# Reading an antibody interface on a CAP domain protein

The target, a CAP domain-containing protein from Cryomorphaceae: MTDTVVCISENEKSLADLINEYRTTHGLQPVTLSASLTEVAQLHVRDLIEKKPYDENGKCNMHSWSKGEKWSGCCYNSGDDGDCMWNKPREINSYQGDGYEIVMAQFNSQFPDKEVSALDALNSWKKSPRHNAVLLNKEIWKSTEYKAMGVGIYKGFAAVWLGEELDFQGEPNVCSN

The starting binder, an antibody Fv with heavy and light chains: VH: QVQLTESGPGLVAPSQSLSITCTVSGFSLEYYAVHWVRQPPGKGLEWLVVITVEDDTNYNSALKSRLSISKDNSKSQVFLKMNSLQTDDTAMYYCARYSSQFYWGQGTTLTVSS VL: DIELTQSPATLSVTPGDSVSLSCRASQSISSFLHWYQQKSHESPRLLIKYATKLESGIPSRFSGSGSGTDFTLSINSVETEDFGMYFCQQYSGLTATFGGGTKLEIK

All structures and outcomes here are computed predictions, and none has been tested by experiment. Numbering runs sequentially along each chain, not by an antibody scheme.

The site centers on a target helix carrying D17, N20, E21, T24, T25 and H26, and on the loop from G27 to T32 that follows. The heavy chain meets the end of the helix and forms salt bridges with target K138 and K142. The light chain covers the loop and reaches target D17 and E171.

Each mutant is built on the reference, the best design so far, and compared with it. The first reference is the starting binder.

## CDR-H3, CDR-L3 and their neighbors

Q: Imagine a mutant that differs from the reference only by heavy Y98K + heavy S100N + light Y50G + light S92D. How would its affinity compare?

A: Predicted affinity is far lower. In the reference, heavy Y98 rests against target T24, while the other three residues only graze the site. The mutant has no reliable pose, and the loss cannot be assigned to any one mutation.

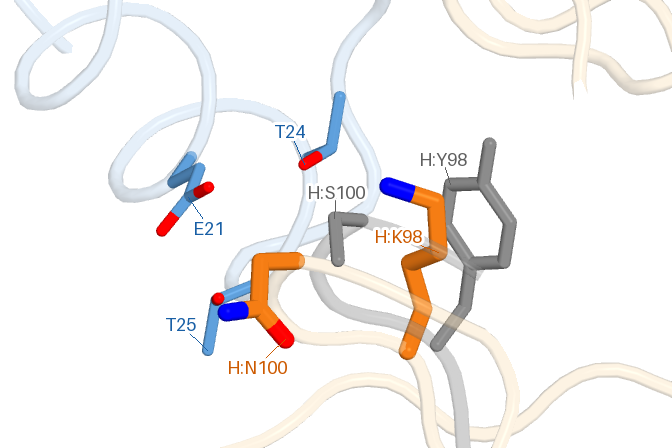
Heavy S100N + heavy Y98K laid onto the reference pose near target E21, T24 and T25, with old side chains gray, new ones orange and target residues blue. Each close-up shows one of several predicted models, with close polar atoms joined by dashes; the discussion ignores those that don't recur across predictions.

Q: Could heavy Y98D alone strengthen binding?

A: No, it is predicted to weaken binding greatly. A short, charged side chain replaces the ring lying against target T24, and no dependable pose emerges. Plausibly, nothing in these surroundings makes up for the lost packing.

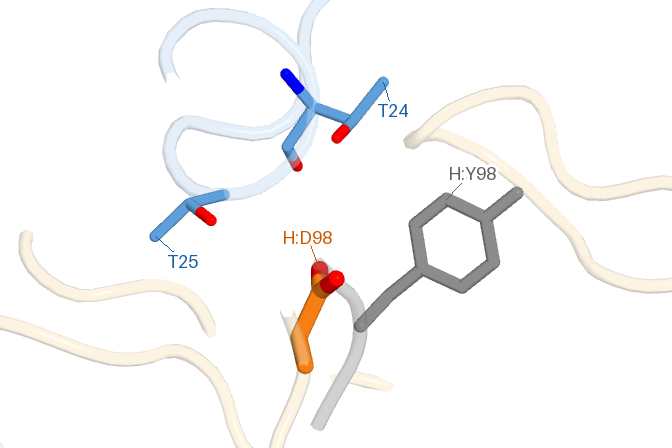
Heavy Y98D beside target T24 and T25.

Q: Is binding worse or better with heavy S100L?

A: Far worse, as modelled. Heavy S100 only brushes target T24, so lost contacts explain little. The bulkier, nonpolar leucine may fit poorly at this polar patch, but its placement is too uncertain to tell.

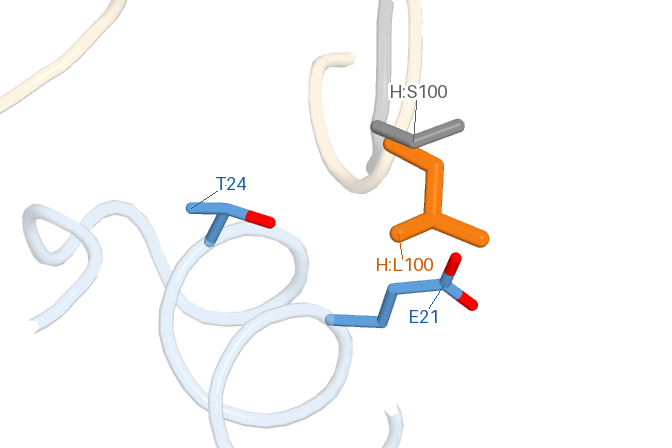
Heavy S100L laid onto the reference pose near target E21 and T24.

Q: Suppose the only mutation is light S92Y. How would affinity compare?

A: Computed affinity is far lower. The serine skims target Q29 and P30, and the mutant finds no convincing pose. A large ring may be hard to accommodate with the rest of the interface as it stands.

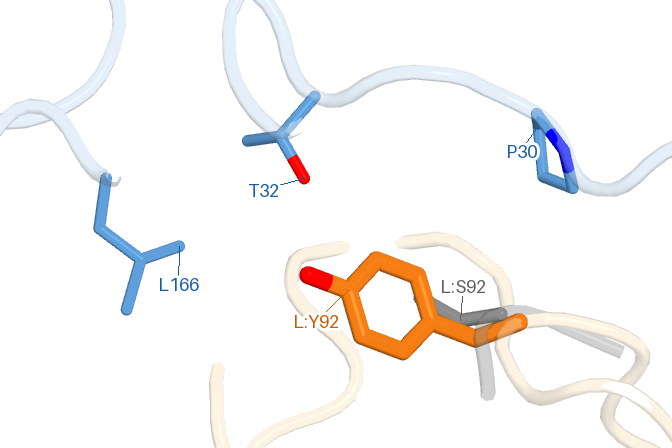
Light S92Y with target P30, T32 and L166.

## Around the turn from helix to loop

Q: Could heavy Y32N + light S30N + light Y91R + light G93E boost binding?

A: No, predicted binding falls sharply. In the reference, heavy Y32 leans on target T25. Light S30 hydrogen-bonds to target E171, light Y91 to the backbone of target G27, and the light G93 backbone to target Q29. All four contacting residues change together, and no trustworthy pose remains to show which matters most.

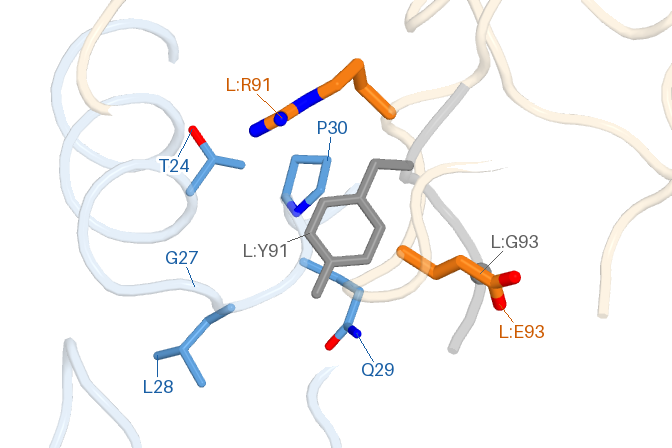
Light Y91R + light G93E laid onto the reference pose near target T24 and G27 to P30.

Q: Is binding worse or better with heavy Y32W + heavy T52V + heavy E54S + light Y91L?

A: It is predicted to be much worse, with no settled pose. Heavy T52 and light Y91 both sit against target G27 in the reference. Leucine lacks the tyrosine's hydroxyl, and serine cannot reproduce the salt bridge from heavy E54 to target K138. Either loss could contribute, as could the larger ring beside target T25.

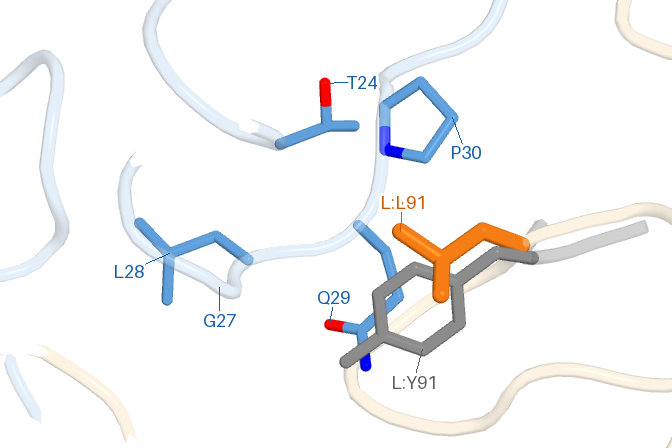
Light Y91L laid onto the reference pose near target T24 and G27 to P30.

## Along the helix and its flanks

Q: Picture the reference with heavy Y31F + heavy A33G + heavy S99N + light Y50R. How would its affinity compare?

A: Modelled affinity is much lower. The backbones of heavy A33 and S99 originally hydrogen-bond to target T25 and T24, respectively. Side-chain changes can disturb such bonds by altering a loop's shape or flexibility, though this mutant cannot be placed well enough to check.

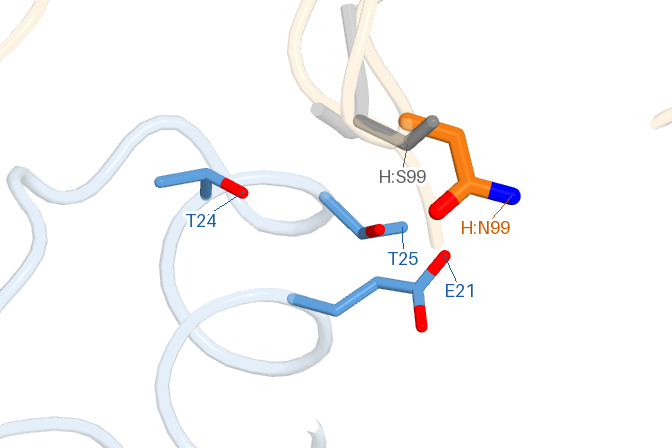
Heavy S99N beside target E21, T24 and T25.

Q: Could heavy S99L improve binding?

A: No, a large drop is predicted, and the pose becomes uncertain. The backbone bond to target T24 holds this position close to the helix, where leucine may be too bulky.

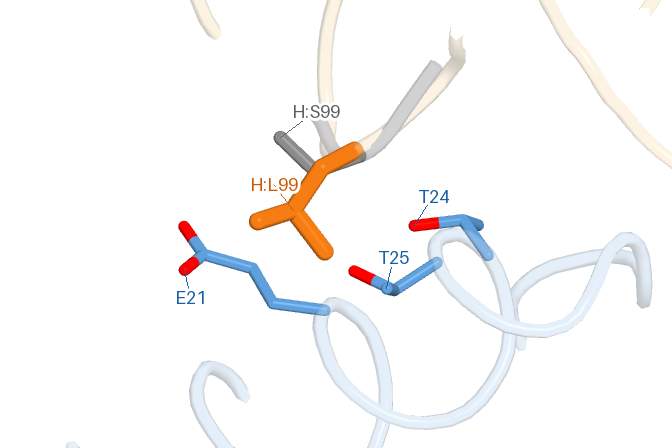
Heavy S99L laid onto the reference pose near target E21, T24 and T25.

Q: Is binding worse or better with heavy Y98K alone?

A: Far worse, by prediction. A flexible, charged lysine is probably a poor substitute for the ring against target T24, and no firm pose results. This mutation suffices for a loss like the first mutant's, although that does not show its companions there are harmless.

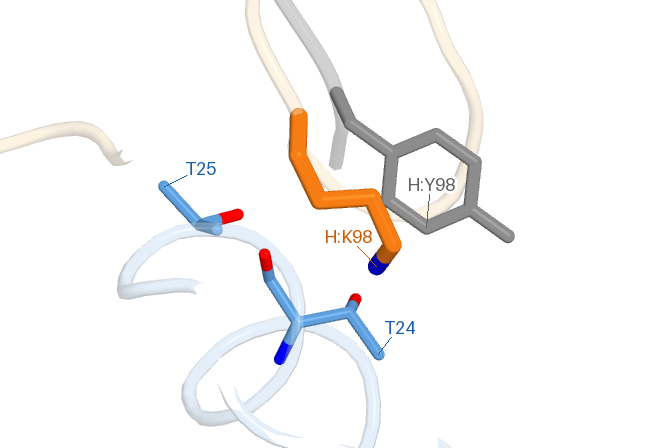
Heavy Y98K laid onto the reference pose near target T24 and T25.

Q: Imagine heavy S99A + light F32L + light Y50K + light G93N. How would affinity compare?

A: It is expected to be far lower. Light F32 originally spreads across target P30, V31 and T32, a surface leucine may cover less well. Replacing light G93 might also strain the backbone that bonds to target Q29. Without a credible pose, both ideas remain guesses.

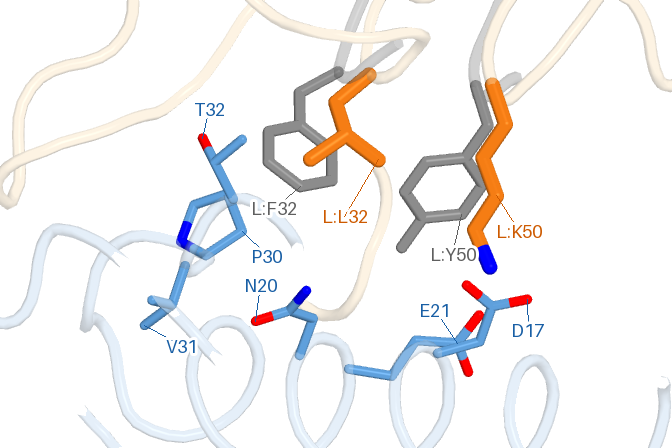
Light F32L + light Y50K laid onto the reference pose near target D17, N20, E21 and P30 to T32.

Q: Could heavy Y31F + heavy D56T + light S30I + light Y91M tighten binding?

A: No, computed binding is much weaker, and the binder's position is unresolved. The mutant removes the charge pairing heavy D56 with target K142, along with the light S30 and Y91 hydroxyls near target E171 and G27. These polar losses may add up. The starting binder is still the reference.

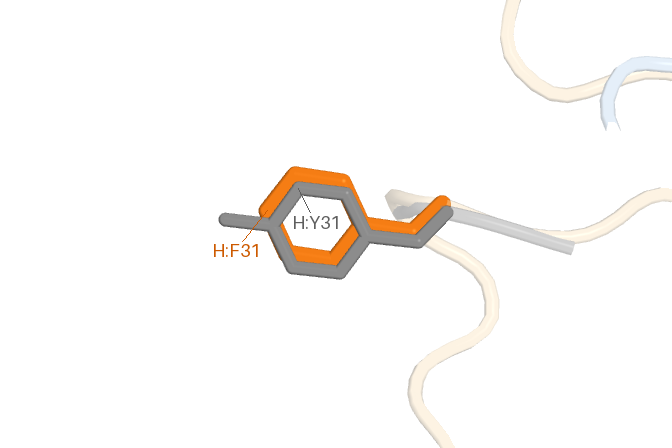
Heavy Y31F laid onto the reference pose, with no target residue close enough to draw.

## Both chains across the helix end

Q: Is binding worse or better with heavy T52F + heavy Y98D + heavy S99A + light S92Y?

A: Better, according to the prediction, and all four mutations pass into the new reference. Heavy F52 covers target H26 as well as G27. Heavy D98 touches and hydrogen-bonds to target T25, where the tyrosine meets T24. Heavy A99 lies against target E21 and gives up the backbone bond to T24. Light Y92 gains a backbone hydrogen bond to target Q29.

Neighbors adjust too. Heavy A33 and V53 now press against target T25 and their backbone hydrogen bonds rearrange, while heavy Y32 loses its contact there. Heavy Y98D and light S92Y are each very harmful alone, so the gain seems to depend on a combined refitting of the loops.

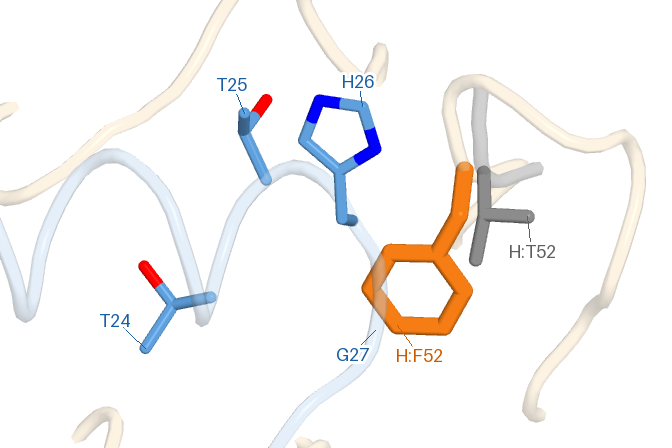
Heavy T52F near target T24 to G27, with the old binder laid onto the new pose.

Q: Suppose this reference takes on heavy V53L + light S30G + light Y50L + light Y92W. How would its affinity compare?

A: Predicted affinity is far lower, with no reliable pose. In the reference, light Y50 now rests on target D17 and hydrogen-bonds to E21, while light S30 bonds to target E171. The mutant removes both hydroxyls. Its larger side chains might also disturb the backbone bonds from heavy V53 to target T25 and from light Y92 to target Q29.

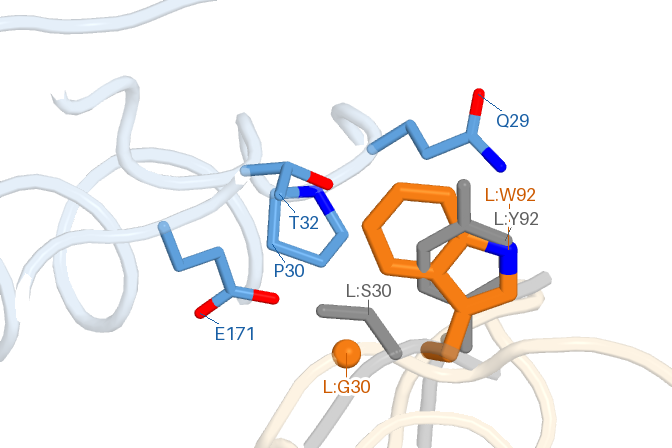
Light Y92W + light S30G with target Q29, P30, T32 and E171.

## The rim and the loops beside it

Q: Could heavy Y31D boost binding?

A: Yes, predicted binding improves, and the mutation joins the reference. Tyrosine and aspartate alike make only glancing contact with target T25, so direct contacts do not explain the gain.

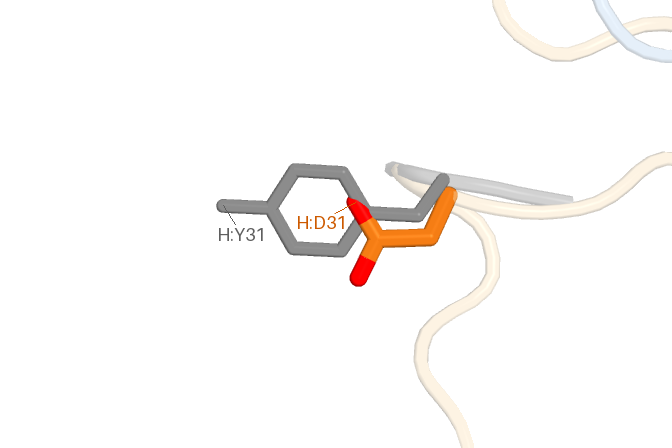
Heavy Y31D, with no target residue near enough to draw.

Q: Is binding worse or better with heavy F52S + heavy E54S + light Y50N + light L94I?

A: Much worse, as computed, and the pose is no longer well defined. The serines remove the ring over target H26 and G27 and the carboxylate that pairs with target K138. Asparagine may be too short to reach target E21 as light Y50 does, and isoleucine reshapes the side chain against target G27 and L28. Their separate effects are unknown.

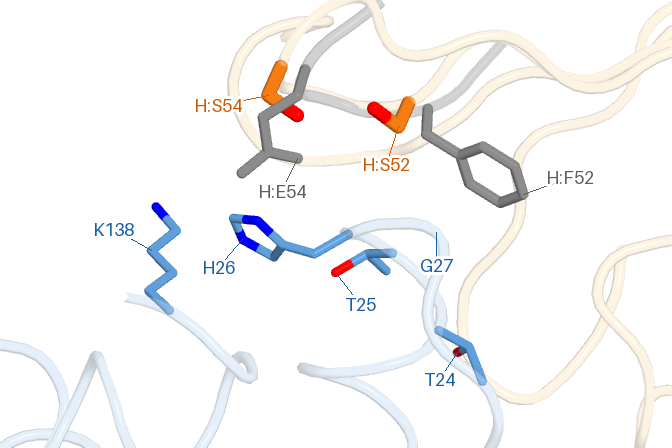
Heavy F52S + heavy E54S with target T24 to G27 and K138.

Q: Imagine light S31H + light Y50R + light Y92N + light L94S. How would affinity compare?

A: Modelled affinity is lower, so the reference stays. The binder adopts a different pose, in which light R50 and S94 have no consistent target contact. Light N92 meets target D80 instead of Q29 and P30, and light H31 grazes target D98 instead of E171. Losing the light chain's hold on both helix and loop may be what lets it move.

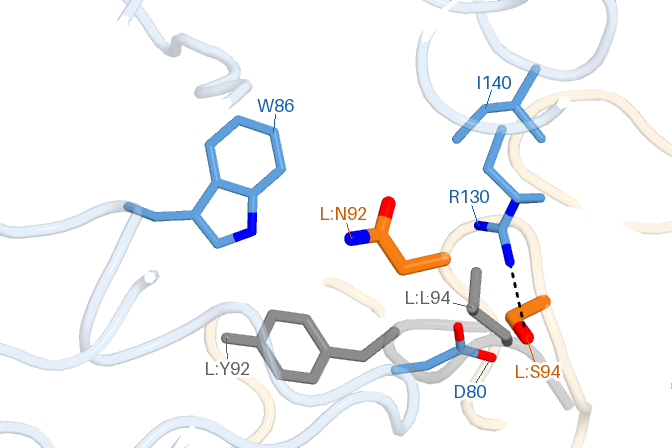
Light Y92N + light L94S near target D80, W86, R130 and I140, with the old binder laid onto the new pose.

## The whole interface

The best design carries heavy Y31D + heavy T52F + heavy Y98D + heavy S99A + light S92Y. It is predicted to bind far better than the starting binder, with moderate confidence in the modelled interface.

Its sequence: VH: QVQLTESGPGLVAPSQSLSITCTVSGFSLEDYAVHWVRQPPGKGLEWLVVIFVEDDTNYNSALKSRLSISKDNSKSQVFLKMNSLQTDDTAMYYCARDASQFYWGQGTTLTVSS VL: DIELTQSPATLSVTPGDSVSLSCRASQSISSFLHWYQQKSHESPRLLIKYATKLESGIPSRFSGSGSGTDFTLSINSVETEDFGMYFCQQYYGLTATFGGGTKLEIK

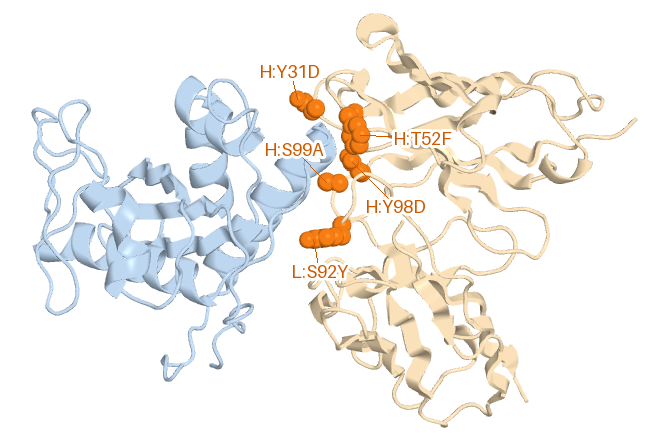
The final complex, with the target pale blue, the binder pale orange and the side chains that differ from the start as orange spheres.

The predictions favor a binder that encloses the end of the target helix. Target T25 takes hydrogen bonds from heavy D98 and from the backbones of heavy A33 and V53. An aromatic heavy F52 covers target H26 and G27, and an acidic heavy E54 engages target H26 and K138. Beside target E21, small residues fit: alanine at heavy 99 and a hydrogen-bonding serine at heavy 100. Aspartate is preferred to tyrosine at heavy 31, for no evident structural reason.

On the light chain, the favored design sets the aromatic Y50 against target D17 and E21, F32 against target N20 and P30, Y91 against target T24, and Y92 against target P30, with a backbone bond to Q29. Nonpolar light L94 covers target G27 and L28, and the small, polar light S30 bonds to target E171.

The predictions disfavor leucine at heavy 99 or 100 and lysine at heavy 98, each tested alone in the starting binder. Every mutant replacing light Y50, light Y91 or heavy E54 also loses ground, though always alongside other mutations. Heavy D98 and light Y92 are favored only as part of the set with heavy F52 and A99, so those four are best kept together.